The target is the putative HNH nuclease YajD from Oenococcus sicerae.

Target sequence: MLNTQTDSRELHMCYEQGCHRLVPKGTDYCSLHAELHPQRQRDKYVDRHYNDQRKHTARIKFYHSKEWSTLRQAVLSRDNHLCQYCLARGDITVGNIVDHIVPALYDPLLAKDEHNLVTCCRLCHQHKTDWEYTYYFLDGHKTLNADAVEINDVSLLDKLINQTNLSAQN
Starting nanobody, numbered sequentially along the chain: QVQLQESGGGLVQAGGSLRLSCAASGTTISIYDVGWYRQAPGKERELVAGISTSGRAKYADSVKSRFTISRDNAKNTVYLQMNSLKPEDTAVYYCAAASGDDPFKYYWGQGTQVTVSS

Predicted complex (target, then binder):
Amino acid sequence: MLNTQTDSRELHMCYEQGCHRLVPKGTDYCSLHAELHPQRQRDKYVDRHYNDQRKHTARIKFYHSKEWSTLRQAVLSRDNHLCQYCLARGDITVGNIVDHIVPALYDPLLAKDEHNLVTCCRLCHQHKTDWEYTYYFLDGHKTLNADAVEINDVSLLDKLINQTNLSAQN
Amino acid sequence: QVQLQESGGGLVQAGGSLRLSCAASGTTISIYDVGWYRQAPGKERELVAGISTSGRAKYADSVKSRFTISRDNAKNTVYLQMNSLKPEDTAVYYCAAASGDDPFKYYWGQGTQVTVSS
């Protein structure tokens, strides 16, 4: 972020071609033209990046909490430590990840609901994460897809996440 | 400092109606997803209706078509209209607010009792 403080009576013309507005030394563009230059784009990028880091930090904090540990243990026990996506297609695979069926970022009201949690293996979790990116979100995870219908059917999800990814992995 | 206050509960005969209100203070309710949850004695708390920041509503199957959630941003309040009430709807009803910035932190009201007599 550039320093825009004024510290003298020295003035110069705004650097925008054809602009005759005067600005203080240390400022490149007048208020009219400041929005058109890379500094504003950089500030927007910094603000967006900071907001993304805050969401990431909140998720890490929750996943290290006692509340999460209790939920995770309950779900793993309920599922007999088996990946529920693999099980839906008849495969017996040990799972050690507890996955939100509907992502918590998409629907926070389900974030702590045990019926929205399932045990999964690393491969299914990776495939599910990739699928969620295109189904529940737009613009590279920046925007929620408000039109997405929430899917809570594990068997349907197994077909969606694994048939698409199997054809693409080779 | 976010505070939610439920009101509108009470005793009603089966087939009757009640309107619950969830009034927010210390924040603007429109920046949150808001849910109505209920908990009957000996049962887990369950989500019965939710309304997103964009105004999209969703409902548990057990209350679909009988309950309506709505938001009045000017009054900073979320409502649950409950029609055709059944004795099985008897519970303490809670509202909660959650945001996408910290989806694991909920702000809860203290609850309001709804009792449906047969």
């Amino acid at each position: 972020m550039l320093n825009t403080q004024t510290d003298s009576r020295e003035l110069h013309m705004c650097y925008e071609q054809g602009c005759h507005r005067l600005v203080p030394k240390g400022t490149d563009y007048c208020s009219l033209h400041a929005e058109l230059h890379p500094q504003r784009q950089r500030d927007k990028y910094v603000d967006r990046h900071y907001n993304d880091q805050r969401k990431h930090t909140a998720r890490i904090k929750f996943y290290h909490s006692k509340e999460w540990s209790t939920l995770r243990q309950a779900v793993l026990s309920r599922d007999n430590h088996l990946c529920q996506y693999c099980l839906a297609r008849g495969d017996i695979t040990v799972g050690n990840i507890v996955d939100h069926i509907v992502p918590a970022l998409y629907d926070p009201l389900l974030a702590k609901d045990e019926h929205n949690l399932v045990t999964c293996c690393r491969l299914c979790h990776q495939h599910k994460t990739d699928w969620e990116y295109t189904y529940y979100f737009l613009d590279g995870h920046k925007t929620l897809n408000a039109d997405a219908v929430e899917i809570n059917d594990v068997s349907l999800l197994d077909k969606l996440i694994n048939q698409t990814n199997l054809s693409a992995q080779n | 400092q976010v505070q939610l206050q439920e009101s509108g509960g009470g005793l009603v005969q089966a087939g009757g109606s009640l309107r619950l209100s969830c009034a927010a203070s210390g924040t603007t309710i429109s920046i949150y997803d808001v849910g109505w949850y209920r908990q009957a004695p000996g049962k887990e708390r369950e989500l019965v209706a939710g309304i997103s920041t964009s105004g999209r509503a969703k409902y548990a199957d057990s209350v679909k078509s009988r309950f309506t959630i709505s938001r009045d941003n000017a009054k900073n309040t979320v409502y649950l209209q409950m029609n055709s009430l059944k004795p099985e709807d008897t519970a303490v009803y809670y509202c909660a607010a959650a945001s996408g910035d910290d989806p694991f932190k909920y702000y809860w009201g203290q609850g309001t009792q709804v009792t449906v007599s047969s």

Structures and binding effects here are all computational inferences; none of them is an experimental observation.

The first mutant carries one edit in CDR2, K58Y. Computed binding goes down by a large margin, and the starting design stays the reference. In the reference, the binder's Lys58 forms salt bridges with the target's Asp107 and Glu150. With Tyr58 the model no longer settles on a trustworthy placement, so no new contacts can be read. The likely reason is charge: tyrosine is neutral and cannot pair with two acids as lysine does.

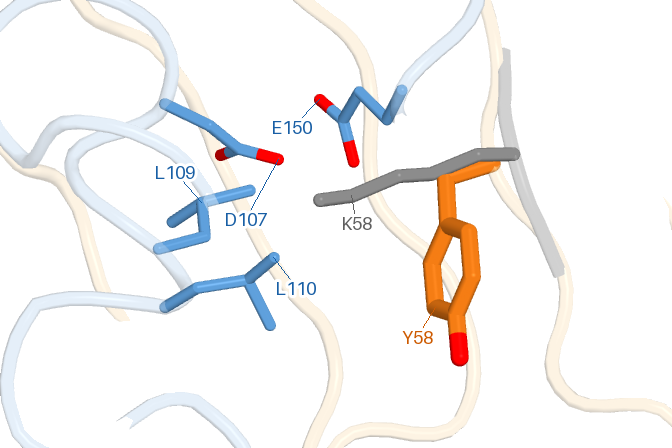
K58Y in close-up, laid onto the earlier design's pose, with the old side chain gray, the new one orange and the target's Asp107, Leu109, Leu110 and Glu150 blue. Each close-up shows one of several predicted models, with close polar atoms joined by dashes; the text follows the consensus of the predictions, so the two can differ.

The next mutant combines K58Y with Y106Q, an edit in CDR3. Computed binding again drops far below the reference, which does not change. The binder's Tyr106 starts out packed on the target's Pro108 and Leu109, with its side chain hydrogen-bonded to the backbone of both. Neither edited residue has a reliable pose in the mutant. Since K58Y alone does similar damage, the loss of the lysine's charge probably accounts for much of this result, and the effect of Y106Q stays open.

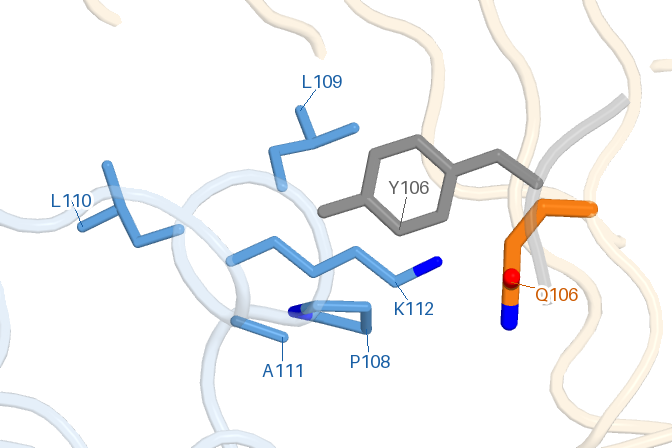
Y106Q in close-up, laid onto the earlier design's pose, with the target's Pro108, Leu109, Leu110, Ala111 and Lys112.

F104H, also in CDR3, is tried alone. Computed binding falls steeply, and the reference is kept. Phe104 of the binder packs on the target's Arg59, Phe62, His100, Ala104 and Ala111, while its own backbone hydrogen-bonds to Lys112. The histidine version gives no dependable pose to compare. Histidine is aromatic too, but smaller and more polar, which probably suits this largely greasy pocket less well.

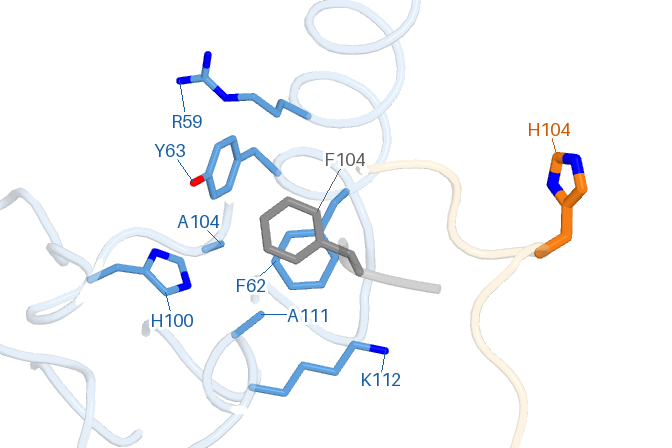
F104H in close-up, laid onto the earlier design's pose, with the target's Arg59, Phe62, Tyr63, His100, Ala104, Ala111 and Lys112.

In the D101N mutant, another CDR3 edit, computed binding goes down, though less drastically, and the starting design remains the reference. Asp101 of the binder makes a salt bridge with the target's Arg54. The model does not place Asn101 with confidence. Asparagine is close to aspartate in size but has no charge, so the loss of that ionic pairing is the probable cause.

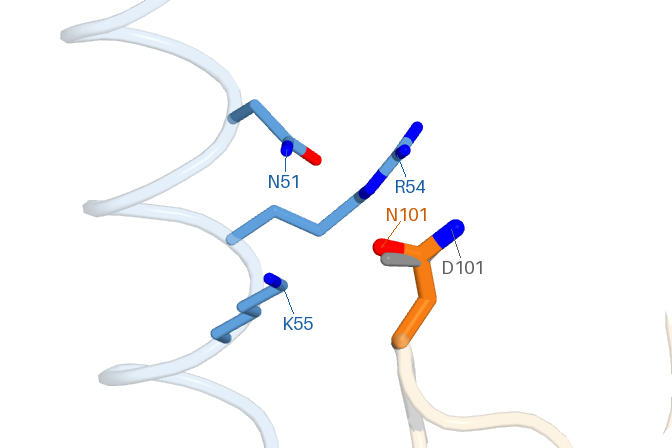
D101N in close-up, laid onto the earlier design's pose, with the target's Asn51, Arg54 and Lys55.

S52K puts a lysine in CDR2. Computed binding goes up, and this mutant becomes the reference. Ser52 has no lasting contact with the target, whereas the side chain of Lys52 hydrogen-bonds to the backbone of the target's Tyr106. The binder's Leu47 also gains packing on the target's Leu109, while the binder's own Tyr106 gives up its hydrogen bond to the backbone of Leu109. The gain plausibly comes from length: lysine can reach a surface that serine cannot.

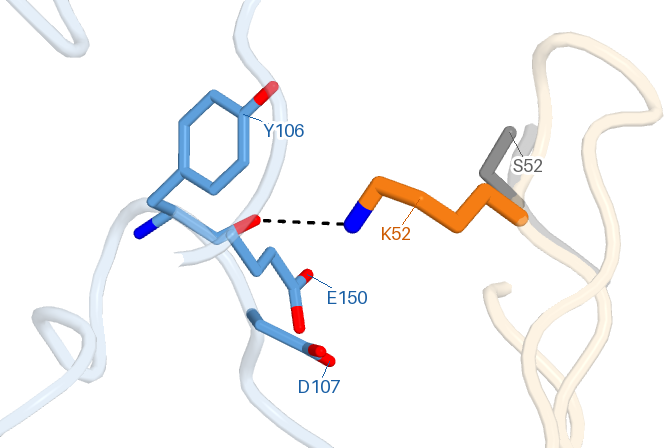
S52K in close-up, with the target's Tyr106, Asp107 and Glu150.

G100N changes the CDR3 loop of the new reference. Computed binding rises again, and the edit is carried forward. Gly100 only grazes the target's Leu105 and Pro108, but the side chain of Asn100 hydrogen-bonds to the backbone of Leu105. Nearby, the binder's Lys52 now forms a salt bridge with the target's Asp107, and its Asp101 packs on Lys55. Glycine has no side chain to offer, so the added polar group is a reasonable explanation.

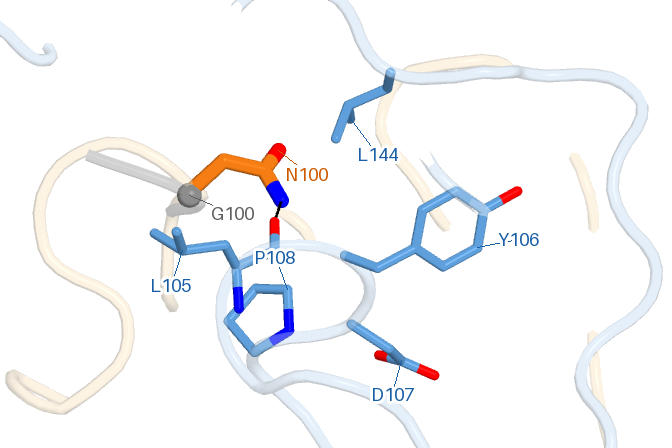
G100N in close-up, the old binder laid onto the new pose, with the target's Leu105, Tyr106, Asp107, Pro108 and Leu144.

I51V in CDR2 and N100D in CDR3 come together in one mutant. Computed binding goes down, so the reference keeps Ile51 and Asn100. Residue 51 has only a marginal contact with the target's Leu109 under either identity. At position 100, the hydrogen bond to the backbone of Leu105 disappears, and Asp100 merely comes near Lys55. The binder's Asp101 loses both its packing and its salt bridge with Lys55, and Pro103 loses its packing on Ala104. The contacts point towards the swap of a neutral amide for a negative charge, but the two edits are not separated.

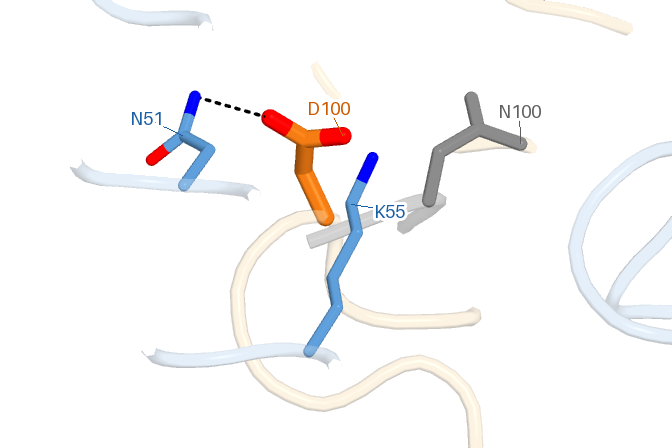
N100D in close-up, the old binder laid onto the new pose, with the target's Asn51 and Lys55.

T53V is a single edit in CDR2. Computed binding is essentially unchanged, and the reference stands. Neither Thr53 nor Val53 holds a steady contact with the target. The one recorded difference is that the binder's Asp101 no longer packs on Lys55. The two side chains are similar in size, and a position this detached from the target probably has little direct influence.

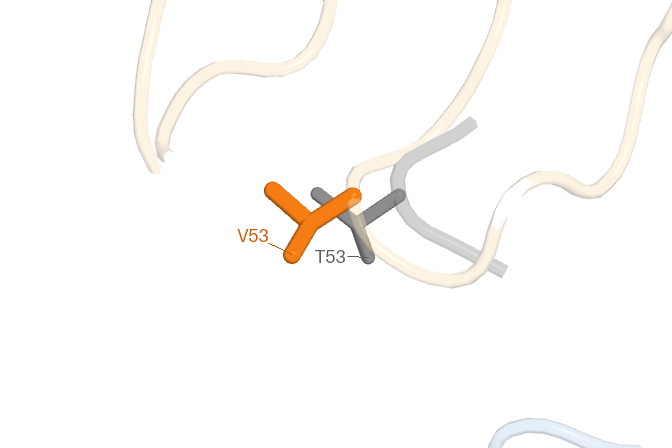
T53V in close-up, with no target residue near enough to be drawn.

With P103M in CDR3, computed binding declines, and Pro103 stays in the reference. The proline packs on the target's Ala104, Leu105 and Pro108; Met103 keeps the last two and trades Ala104 for Arg59. Around it, Asp101 of the binder shifts its salt bridge from Lys55 to Arg54, Asp102 gains packing on Ala58, and Asn100 loses its hydrogen bond to the backbone of Leu105. Methionine is more flexible than proline, which may leave the loop less well held.

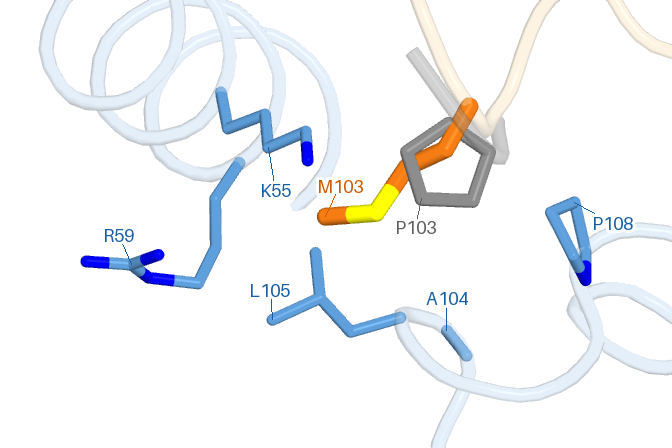
P103M in close-up, with the target's Lys55, Arg59, Ala104, Leu105 and Pro108.

P103Y tests an aromatic residue at the same place. Computed binding falls a long way, and the reference is unchanged. Tyr103 retains all the packing of the proline and even adds a hydrogen bond to the target's Arg59. Elsewhere, though, Leu47 loses its packing on Leu110, Asn100 its hydrogen bond to the backbone of Leu105, and Phe104 its packing on His100. The bulk of tyrosine probably disturbs neighbors whose contacts matter more than the one it adds.

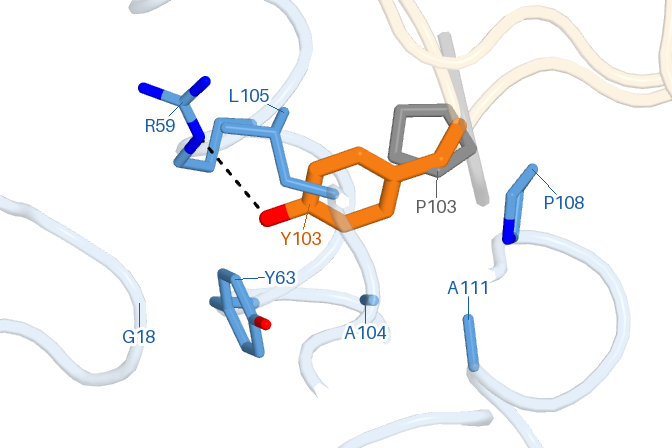
P103Y in close-up, with the target's Gly18, Arg59, Tyr63, Ala104, Leu105, Pro108 and Ala111.

P103R brings a long, charged side chain to position 103. Computed binding again drops sharply, and the proline is retained. Arg103 hydrogen-bonds to the backbone of the target's Leu105 and packs on Leu105, Pro108 and Leu144, but not on Ala104. Asn100 loses its own bond to the backbone of Leu105, while Phe104 loses both its packing on His100 and its backbone hydrogen bond to Lys112. As with tyrosine, a larger side chain seems to gain local contacts at its neighbors' expense.

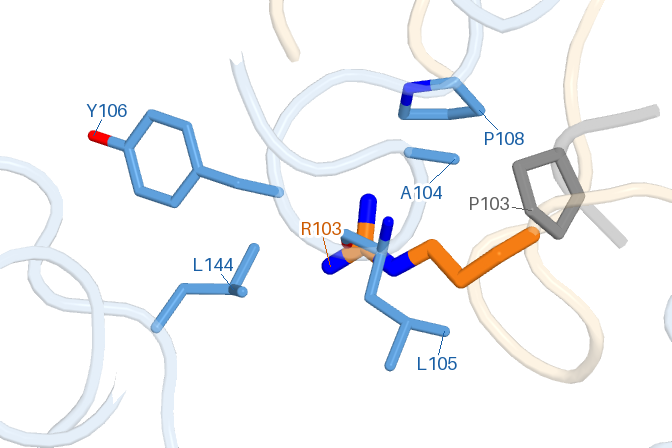
P103R in close-up, with the target's Ala104, Leu105, Tyr106, Pro108 and Leu144.

Y32D in CDR1 is paired with F104L in CDR3. This mutant has far weaker computed binding, and neither edit is kept. Tyr32 makes only slight contact with the target's Arg9, while Phe104 fills its pocket between Arg59, Phe62, Tyr63, His100, Ala104 and Ala111. Neither replacement has a trustworthy pose. Leucine is greasy but smaller than phenylalanine and not aromatic, so a poorly filled pocket is a plausible cause, although the share due to Y32D is unknown.

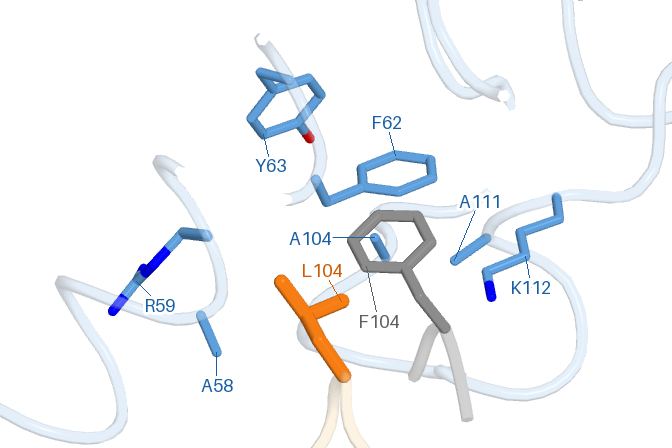
F104L in close-up, with the target's Ala58, Arg59, Phe62, Tyr63, Ala104, Ala111 and Lys112.

D33S in CDR1 and Y106Q in CDR3 are made together. Computed binding goes up, and this pair enters the reference. Asp33 sits near the target's Asp107, a like charge; Ser33 keeps the packing on Pro108 and Leu109 without it. Gln106 keeps a side-chain hydrogen bond to the backbone of Pro108 and packing on Lys112, but gives up the tyrosine's other contacts with Leu109, Pro108 and Ala111. The binder's Glu44 gains a hydrogen bond to His115, Lys58 packs on Glu150 and Phe104 on Lys112, while Leu47 loses Leu109. Relief of charge repulsion may contribute, but the two edits cannot be credited separately.

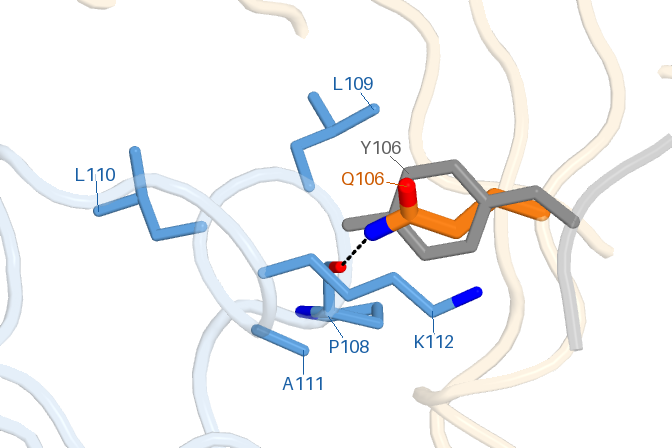
Y106Q in close-up, with the target's Pro108, Leu109, Leu110, Ala111 and Lys112.

T53V returns, now alongside S99T in CDR3. Computed binding improves, and both edits join the reference. Val53 still has no steady contact, and residue 99 only brushes the target's Pro108 before and after. The recorded changes lie elsewhere: Asn100 gains packing on Leu144, and Glu44 is no longer close to the like-charged Glu114. T53V had no visible effect alone in an earlier reference, which hints at S99T or the changed surroundings, but the contacts do not settle it.

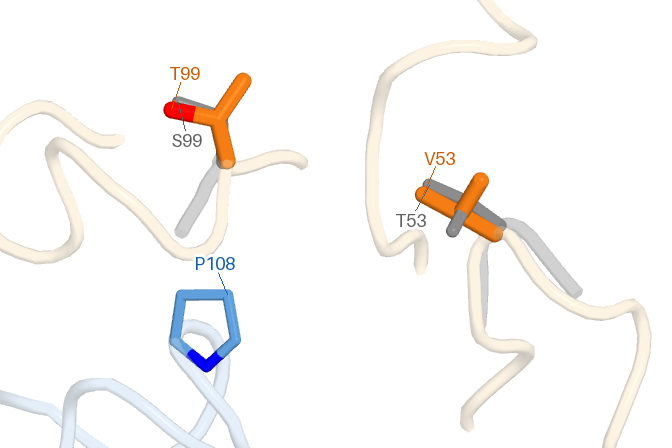
S99T and T53V in close-up, the old binder laid onto the new pose, with the target's Pro108.

K52R in CDR2 is combined with P103V in CDR3. Computed binding goes down, and the reference keeps Lys52 and Pro103. Arg52 holds its salt bridge with Glu150 but loses the one with Asp107, gaining a hydrogen bond and packing on the target's Tyr106. Val103 keeps the proline's packing and adds Arg59, and Gln106 gains a hydrogen bond to the backbone of Leu109. Against that, Ser33 loses Pro108, Arg56 its bond to the backbone of Ala148, and Asn100 its bond to the backbone of Leu105. The lost ionic pairing may matter, but the edits are not separated.

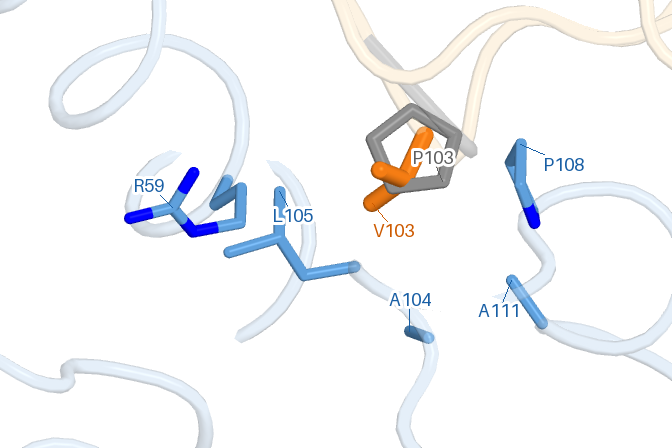
P103V in close-up, with the target's Arg59, Ala104, Leu105, Pro108 and Ala111.

The best design is therefore the reference that carries D33S, S52K, T53V, S99T, G100N and Y106Q. Its computed binding is far above that of the starting nanobody, and its interface is modelled with confidence.

Final design: QVQLQESGGGLVQAGGSLRLSCAASGTTISIYSVGWYRQAPGKERELVAGIKVSGRAKYADSVKSRFTISRDNAKNTVYLQMNSLKPEDTAVYYCAAATNDDPFKQYWGQGTQVTVSS

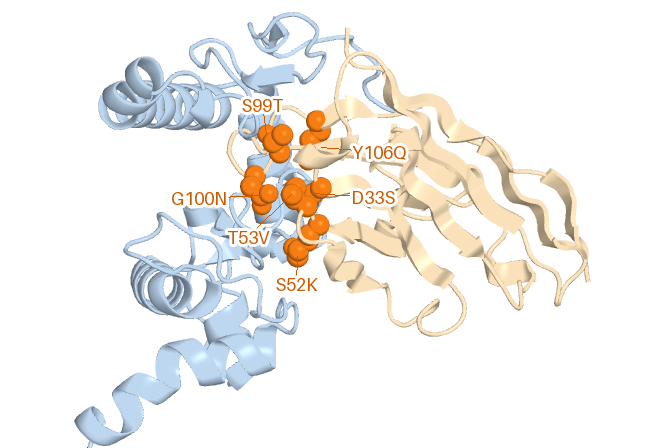
The whole final complex, target pale blue and binder pale orange, with the side chains that differ from the start as orange spheres.

For this target, the predictions favor positive charge in CDR2 facing Asp107 and Glu150. Lysine at 58 is hard to replace with tyrosine, and lysine at 52 improves on serine; arginine at 52 looks less suitable, though it was tested only together with P103V. Near the same acids, an uncharged residue at 33 seems preferable to aspartate, with the doubt that D33S arrived with Y106Q.

In CDR3, the predictions favor phenylalanine at 104 to fill the pocket lined by Arg59, Phe62, Tyr63, His100, Ala104 and Ala111; histidine there is costly, and leucine probably is too. They favor a negative charge at 101 facing Arg54 or Lys55, and at 100 a neutral side chain that can hydrogen-bond to the backbone of Leu105. Proline is preferred at 103: methionine, tyrosine and arginine all lower computed binding, as does valine in its paired test, and each time the bond from Asn100 to Leu105 is lost, even where residue 103 gains contacts of its own. Glutamine is acceptable at 106 in the final setting, while 53 and 99 touch the target too little to support a firm rule. What to avoid is a neutral residue at 58 or 101, added acid near Asp107, and bulk at 103 that costs its neighbors their contacts.